Mutating a minibinder against adenylosuccinate synthetase

The target was adenylosuccinate synthetase from Strongyloidea, or possibly one domain of it, and the binder was a 79-residue miniprotein. All structures and changes in binding described here were computed, and none was measured.

Target sequence: MAPQCIGEYARVFGVVKAYQTRVGTGPFPTELKDVTGDLLQSIGKEVGVTTGRRRRCGWLDLFLLRRSAQINGYTAIALTKLDILDTFKEIKAAVGYRLDGEPLSAPPAQAAAWDRVEVEYKVFPGWESPTVGIRTWDDLPEKCREYVLFIESFIQVPIRWIGVGPDRESLIVRE

Starting design: QDDLEEAAEFVEMIPDVYGIEYTEDYDDDGNIVIRYEDKDGNKKILIILIDLDANSEKKIKEHKKDYDEVIPVFPPYNQ

Structure prediction before any mutation:
């Protein structure tokens, strides 16, 4: 990977959904093609406004996100659409890839390898309660805070803003 | 595309939450930009980018001529 030209800036923000989506036909290791994926798509309204095409949905890929954060030099993350996860009993996030049984240190560079990766997941209990209307970090359900704190710790980038709804007032500020 | 607009809608809430007036517009290359002045009078521009290439880096450097801080913002990772 080339050095970051963006690293010369004091602040660089990444905007990240609390779950993973993708347009197109490329590899998507955490993709869900079951009822859970359908629910992410419907609850999250993951349909392209311009194209009308449904986005592919799955669990948040933290292994990939951590790599992206390193490459792009994120100094802070805006974590969006956390409320889309409100109703799930169980939530997962990818924390590693294995190839031929061996853990990888980073996502594969070779296109052909992507189809063969096996995803290592961390499993979180869902908070099973609405987060819309919550305006402060301390008022979030404990399990919700646990999910956010794990993401922050895994990627080693502060999560400064948390979106829990479509309204402009649905932003929780940290620090 | 939709990801860019979603990212812009989210990050414009940042000055809004602090009660700071902002404008949303497009730069000459079609990138969504959010311009505001912080409480100390520092002029800020958030520029929403889908990728890092020579054109986006050149555009970021152009904005540095007119703003006290240029903040690149990247939408959800797409590949």
């Amino acid at each position: 990977m080339a050095p970051q030209c963006i690293g010369e800036y004091a602040r660089v923000f990444g905007v990240v959904k609390a779950y993973q989506t993708r347009v197109g036909t490329g590899p998507f290791p955490t993709e869900l093609k079951d009822v859970t994926g359908d629910l992410l798509q419907s609850i999250g309204k993951e349909v392209g406004v311009t194209t009308g095409r449904r986005r592919r949905c799955g669990w948040l890929d933290l292994f990939l996100l951590r790599r992206s954060a390193q490459i792009n030099g994120y100094t802070a993350i805006a974590l969006t659409k956390l409320d889309i996860l409100d109703t799930f009993k169980e939530i997962k996030a990818a924390v590693g890839y294995r190839l031929d049984g061996e853990p990888l240190s980073a996502p594969p560079a070779q296109a052909a390898a992507w189809d063969r990766v096996e995803v290592e997941y961390k499993v979180f209990p869902g908070w099973e309660s609405p987060t819309v209307g919550i305006r402060t970090w301390d008022d979030l359900p404990e399990k919700c805070r646990e999910y956010v704190l794990f993401i922050e710790s895994f990627i080693q980038v502060p999560i400064r803003w948390i979106g829990v709804g479509p309204d402009r007032e649905s932003l929780i500020v940290r620090e | 595309q939709d990801d860019l607009e979603e990212a812009a809608e989210f990050v414009e809430m940042i000055p809004d939450v602090y009660g700071i007036e902002y404008t949303e517009d497009y730069d000459d290359d079609g990138n969504i930009v959010i311009r505001y002045e912080d409480k100390d009078g520092n002029k800020k521009i958030l520029i929403i980018l889908i990728d890092l290439d020579a054109n986006s880096e050149k555009k970021i450097k152009e904005h540095k001529k007119d703003y006290d801080e240029v903040i690149p913002v990247f939408p959800p990772y797409n590949q």

The binder sat on the target mainly through its first helix and fourth strand. On the helix, Asp3 and Glu6 formed salt bridges with target Arg55, while Phe10, Ile14 and Val17 covered a hydrophobic surface including target Phe13, Trp161 and Leu171. The strand paired with the target's backbone at Phe13 and Val15. Each step mutated the best design so far, called the parent sequence, and was judged against it.

Step 1. L46Q/P76K replaced a third-strand leucine touching target Phe13 and a fourth-strand proline touching target Val15 and Lys17. The pair was predicted to weaken binding greatly and was dropped. The variant could not be placed reliably, so its contacts offered no explanation.

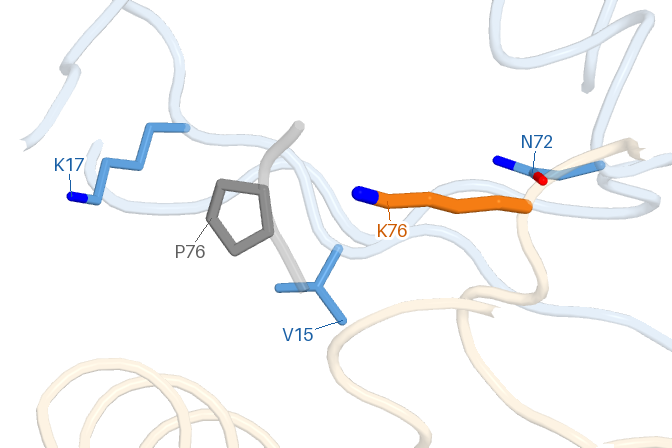
P76K laid onto the parent's pose, with the old side chain gray, the new one orange, and target Val15, Lys17 and Asn72 blue. The close-ups each come from a single predicted structure, whose polar contacts are dashed; only those that persist from model to model count as bonds in the text.

Step 2. L52M/I71V changed a loop leucine that grazed target Asn72 and a fourth-strand isoleucine resting on target Arg11 and Phe13. Binding was predicted to weaken, so the parent sequence stayed. The pose shifted, Met52 still grazed the asparagine, and Val71 hardly reached target Phe13, suggesting that valine was too short.

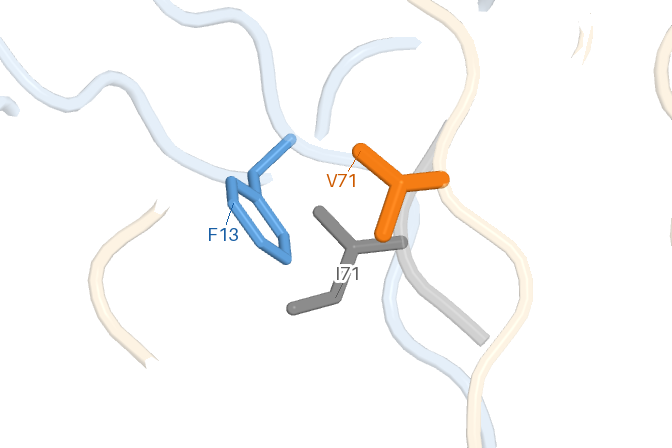
I71V beside target Phe13, with the old binder laid onto the new pose.

Step 3. P76N replaced the fourth-strand proline lying against target Val15 and Lys17. It was predicted to strengthen binding greatly and was kept. Asn76 made a backbone-to-backbone hydrogen bond with target Val15, touched Val16, and hydrogen-bonded to Lys17 and Gln20. Proline has no backbone NH to donate, so replacing it probably let the strand pairing extend.

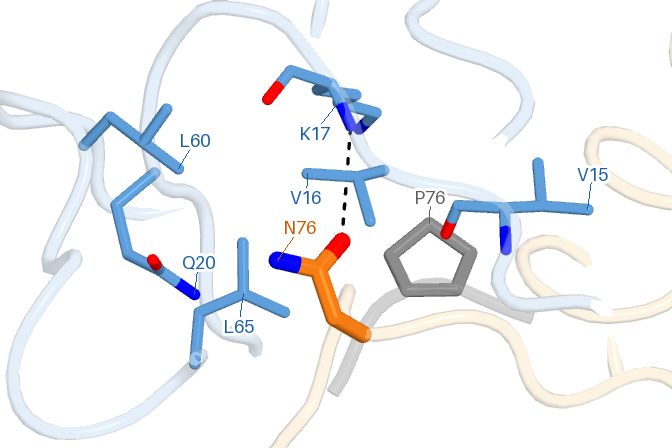
P76N among target Val15, Val16, Lys17 and Gln20.

Step 4. I14A shortened a first-helix residue that covered target Phe13 and Trp161. The mutation was predicted to weaken binding and was discarded. Ala14 made no lasting target contact. Although binder Phe10 picked up packing nearby, this apparently could not replace the isoleucine's burial of the aromatic rings.

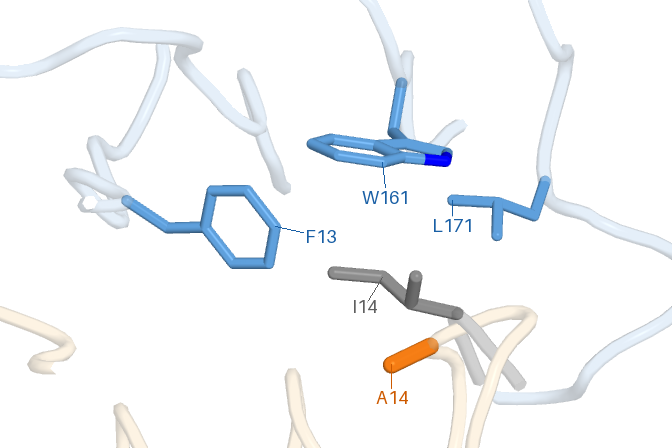
I14A facing target Phe13, Trp161 and Leu171.

Step 5. D16N neutralized a first-helix aspartate that formed a salt bridge with target Arg168. Predicted binding was about the same, and the parent sequence was retained. Asn16 hydrogen-bonded to the arginine's side chain and backbone, which may have offset the lost charge pairing.

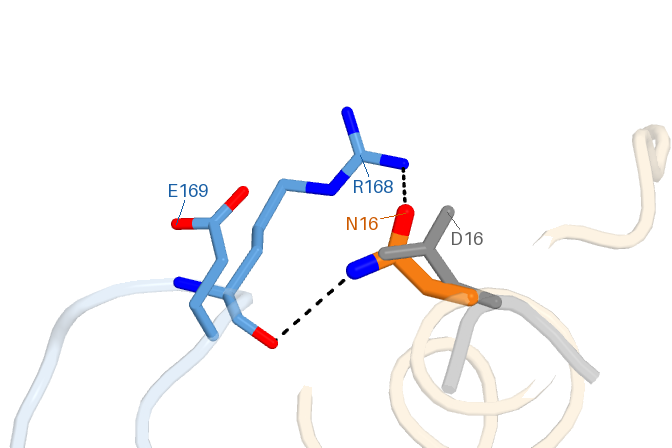
D16N near target Arg168 and Glu169.

Step 6. M13L/I71W altered a first-helix methionine touching target Leu171 and the isoleucine on target Arg11 and Phe13. Together they were predicted to weaken binding, and neither was kept. Leu13 met target Thr80, while Trp71 spread over target Phe13, Val15 and Trp161. The pose shifted, and binder Asp2 lost hydrogen bonds to target Val49 and Thr50, so accommodating the new side chains may have cost contacts elsewhere.

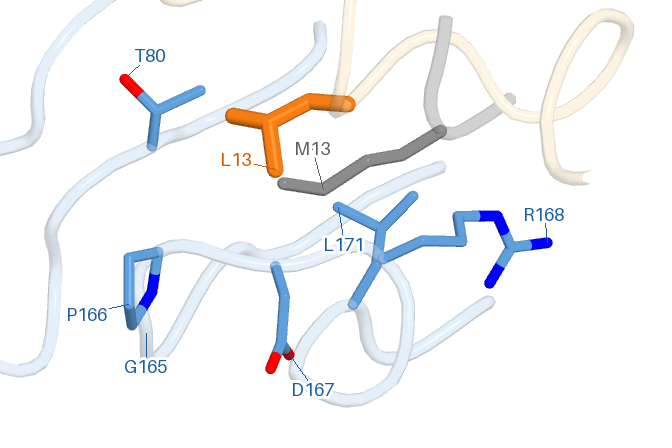
M13L near target Thr80, Arg168 and Leu171.

Step 7. I60V trimmed a second-helix residue resting against target Tyr9. This left predicted binding essentially unchanged and was not adopted. Val60 only brushed the tyrosine, but binder Lys61 and Lys64 gained contacts with target Glu8, possibly compensating.

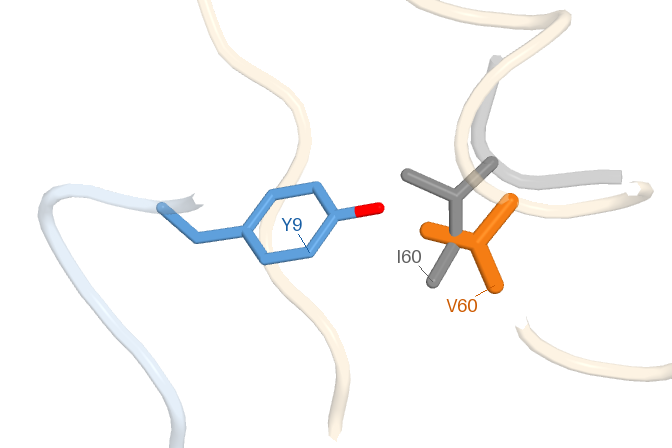
I60V beside target Tyr9.

Step 8. D3E/I60A/V73I changed the aspartate paired with target Arg55, the isoleucine on target Tyr9 and a fourth-strand valine on target Phe13. The combination was predicted to weaken binding sharply and was rejected. In a shifted pose, Ala60 still touched the tyrosine, but Glu3 and Ile73 had no stable partners, and binder Asp2 lost target Thr50. Even chemically conservative mutations may upset a fit, though no single one could be blamed.

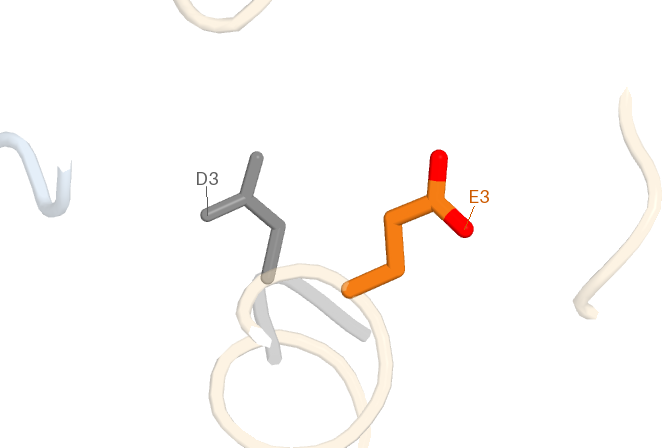
D3E with the old binder laid onto the new pose and no target residue close enough to draw.

Step 9. D2L/M13I replaced the methionine on target Leu171 and a first-helix aspartate hydrogen-bonded to the target loop at Val49, Thr50 and Thr51. Predicted binding weakened, leaving the parent sequence in place. Ile13 lay against target Arg168, and Leu2 disengaged from the loop. A leucine side chain cannot accept hydrogen bonds, which plausibly contributed.

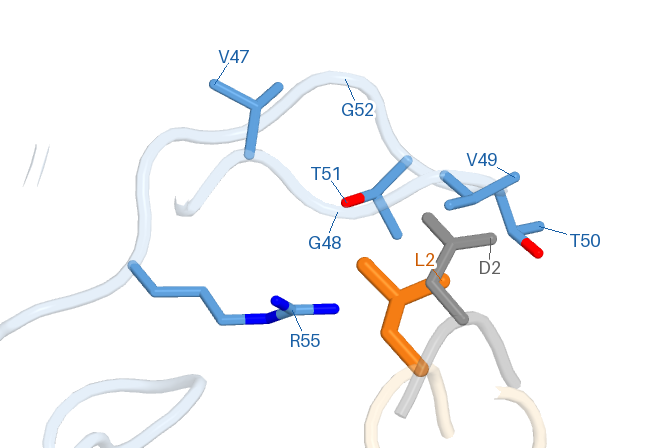
D2L beside the target loop from Val47 to Gly52, and Arg55.

Step 10. D2F/D3K exchanged the aspartates that held that loop and target Arg55. Binding was predicted to weaken greatly, and both aspartates stayed. Phe2 found no steady partner, while Lys3 touched target Val23. The likely cost was losing both the hydrogen bonds and the salt bridge while bringing positive charge toward an arginine.

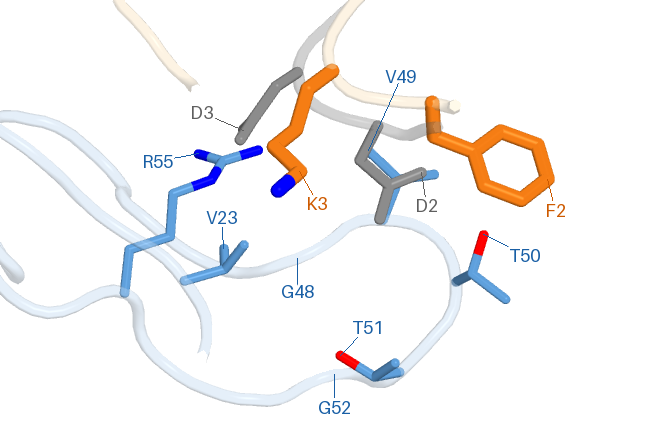
D2F/D3K near target Val23, Val49, Thr50, Thr51 and Arg55.

Step 11. H63Y/N76P changed a second-helix histidine with no regular target contact and the asparagine bonded to target Val15, Lys17 and Gln20. A large weakening of binding was predicted, and the variant was set aside. Tyr63 stayed off the target, and Pro76 merely grazed target Val15. This mirrored step 3 and pointed to the lost hydrogen bonds.

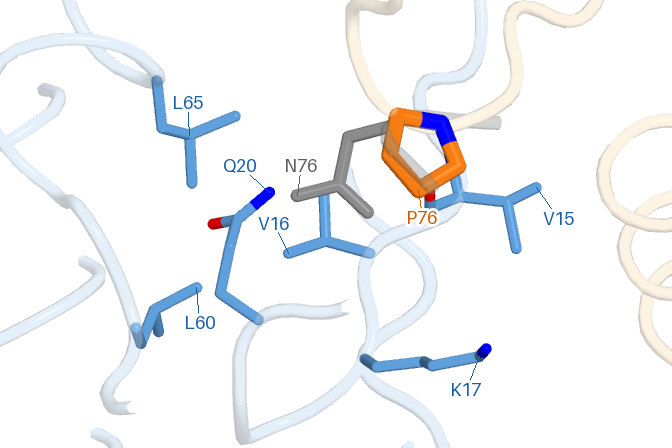
N76P among target Val15, Val16, Lys17 and Gln20.

Step 12. Y77F/N78D altered the binder's tail, where Tyr77 touched target Lys17 and Asn78 hydrogen-bonded to the backbone of target Val23. The pair was predicted to weaken binding and was dropped. Phe77 lay along target Val15 to Lys17, and Asp78 kept the hydrogen bond while reaching target Arg22. These contacts did not explain the result, though elsewhere binder Ile14 lost target Phe13 and binder Tyr18 lost target Trp161.

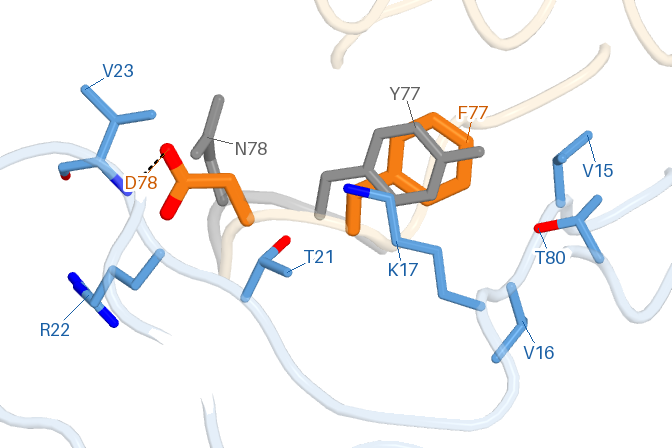
Y77F/N78D near target Val15, Val16, Lys17, Arg22 and Val23.

Step 13. V11M/P72V replaced a first-helix valine that scarcely reached target Val15 and a fourth-strand proline that touched target Tyr9 and Val12 and paired with Phe13. These mutations were predicted to strengthen binding and entered the parent sequence. The pose shifted, Met11 covered target Phe13 and Val15, and Val72 touched target Ile6 and added backbone pairing with Arg11. Both the longer side chain and the newly available backbone NH could have helped.

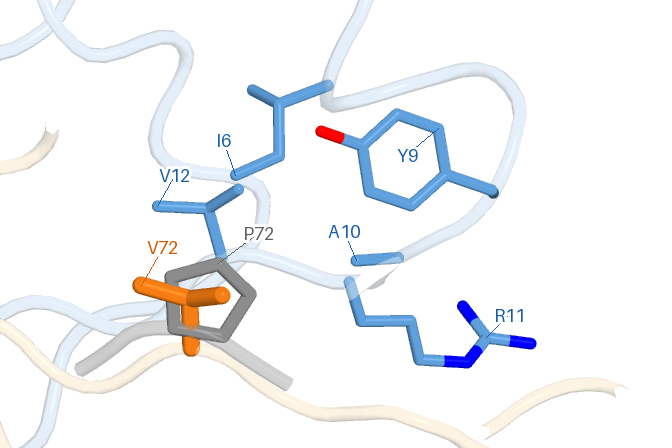
P72V near target Ile6, Tyr9, Arg11 and Val12.

Step 14. F10M/F74I/Y77F changed three aromatic residues. Phe10 sat among target Ala78, Thr80, Trp161 and Leu171, and Phe74 touched target Val12, Asn72 and Tyr74. Tyr77 now lay on target Val16, Leu64, Leu65 and Ser68, with hydrogen bonds to Gln20 and Asp61. Binding was predicted to strengthen, and all three mutations were carried forward. Met10 kept the ring's contacts and added target Val15, Ile74 preserved packing and strand pairing, and Phe77 moved onto target Val15 to Lys17. A flexible methionine may have fitted better, but the contributions were not separable, and Y77F had also been part of the losing pair in step 12.

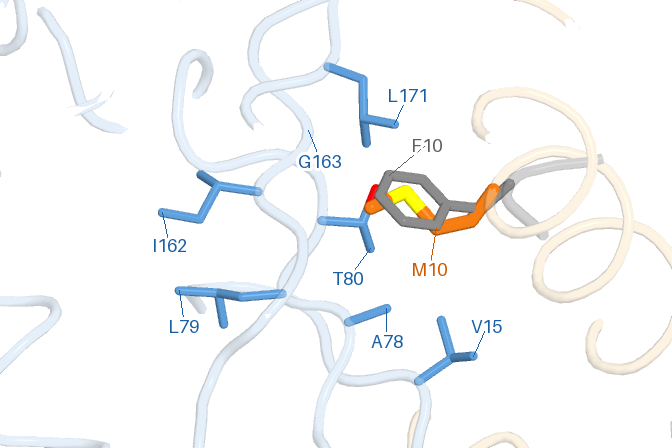
F10M among target Val15, Ala78, Thr80 and Leu171.

Step 15. A7L/I71V enlarged a first-helix alanine against target Val15 and shortened the isoleucine on target Phe13. The variant was predicted to weaken binding severely and was rejected. Val71 still touched the phenylalanine, but Leu7 had no stable contact, and binder Met10 lost target Ala78, Trp161 and Ile162. Leucine may have been too bulky for the helix to sit closely, although I71V could also have contributed.

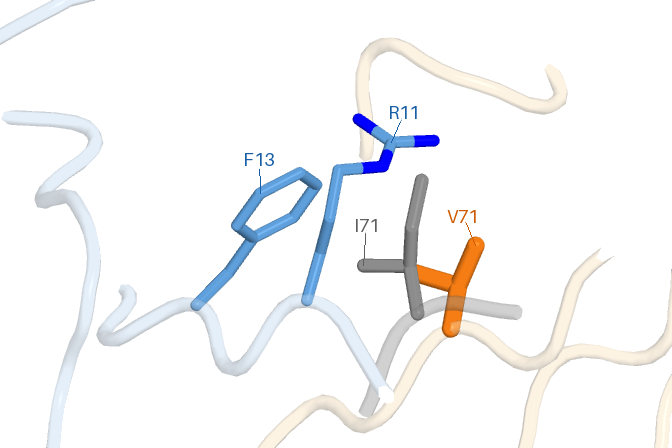
I71V beside target Arg11 and Phe13.

Step 16. L46M changed the third-strand leucine, which by then had no consistent target contact. No appreciable change in binding was predicted, so leucine remained. Met46 did not engage the target either, consistent with that result.

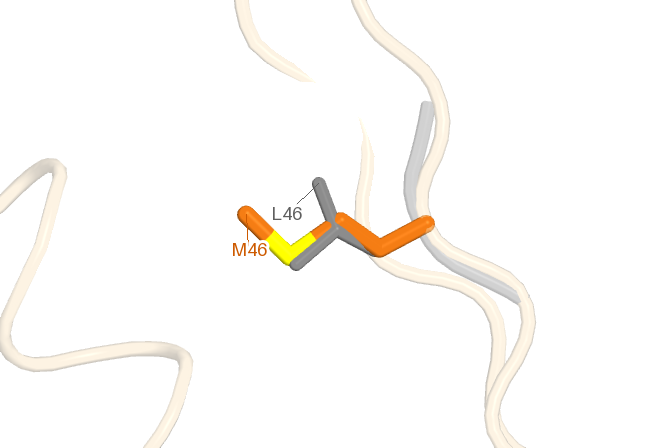
L46M with no target residue near enough to be shown.

Step 17. P15L/E57I replaced a first-helix proline that lay off the interface and a second-helix glutamate touching target Ile6. The pair was predicted to strengthen binding and was adopted. Leu15 also stayed clear, while Ile57 gave target Ile6 a hydrophobic partner. Removing proline may also have regularized the helix, where Ile14 gained target Leu171 and Tyr18 a hydrogen bond to target Trp161. Either mutation could have been responsible.

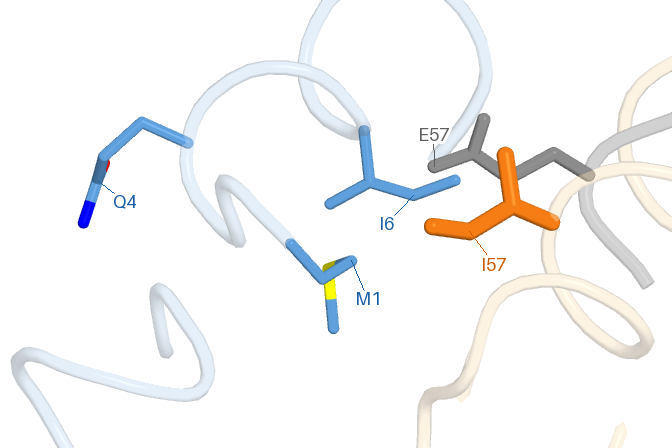
E57I near target Met1, Gln4 and Ile6.

Step 18. Y22F/Q79G altered a loop tyrosine hydrogen-bonded to target Arg168 and the terminal glutamine, which skimmed target Gln20, Leu64 and Ser68. Predicted binding held about level, and the parent sequence stood. Phe22 lost the hydrogen bond, while the backbone of Gly79 gained one to target Ser68. The effects may have cancelled, or both may have been small.

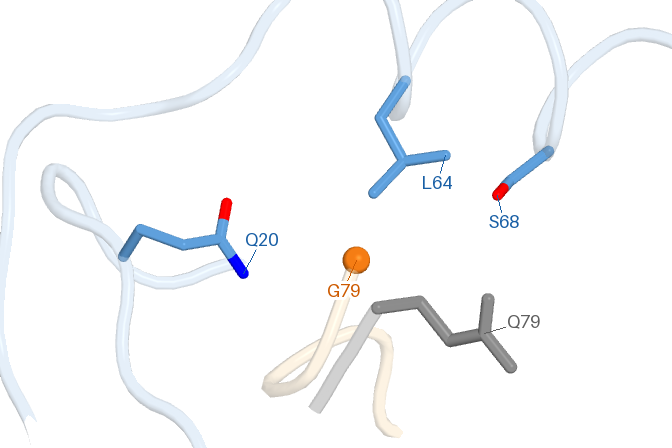
Q79G near target Gln20, Leu64 and Ser68.

The best design came from step 17 and carried F10M/V11M/P15L/E57I/P72V/F74I/P76N/Y77F. It was predicted to bind far more strongly than the starting design, with a confidently modelled interface.

Final design: QDDLEEAAEMMEMILDVYGIEYTEDYDDDGNIVIRYEDKDGNKKILIILIDLDANSIKKIKEHKKDYDEVIVVIPNFNQ

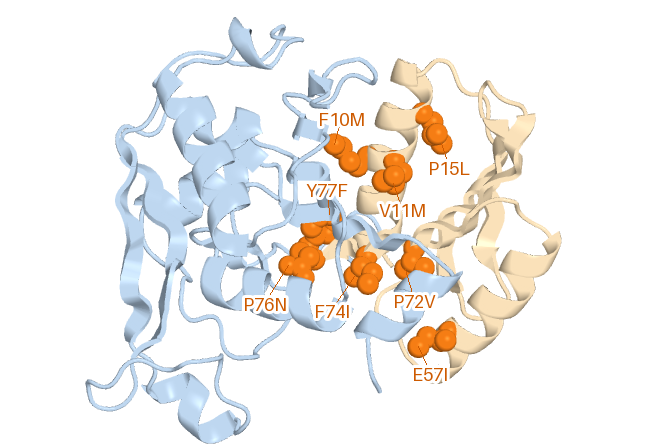
The final complex, with the target pale blue, the binder pale orange and the side chains that differ from the start as orange spheres.

The predictions favored a binder strand that paired along target Arg11, Phe13 and Val15 through positions 70, 72, 74 and 76. Asparagine in place of proline at 76 was the only gain isolated to one mutation. Valine at 72 and isoleucine at 74 suited the strand as parts of favorable combinations. Isoleucine was retained at 71, where valine and tryptophan appeared only in losing pairs.

On the first helix, the predictions favored hydrophobic side chains at 10, 11, 13 and 14, covering target Phe13, Val15, Trp161 and Leu171, with a small alanine at 7. Acidic residues at 2, 3 and 6 suited the target's Val49 to Thr51 loop and its basic Lys17 and Arg55. At the edges, binder Ile57 met target Ile6 and binder Phe77 lay along target Val15 to Lys17, while positions 16, 46 and 60 tolerated conservative mutations.

The modelled results argued against proline in the pairing strand and against shrinking binder Ile14. With less certainty, because the mutations came in combinations, they also argued against bulk at position 7 and against replacing the aspartates at 2 and 3.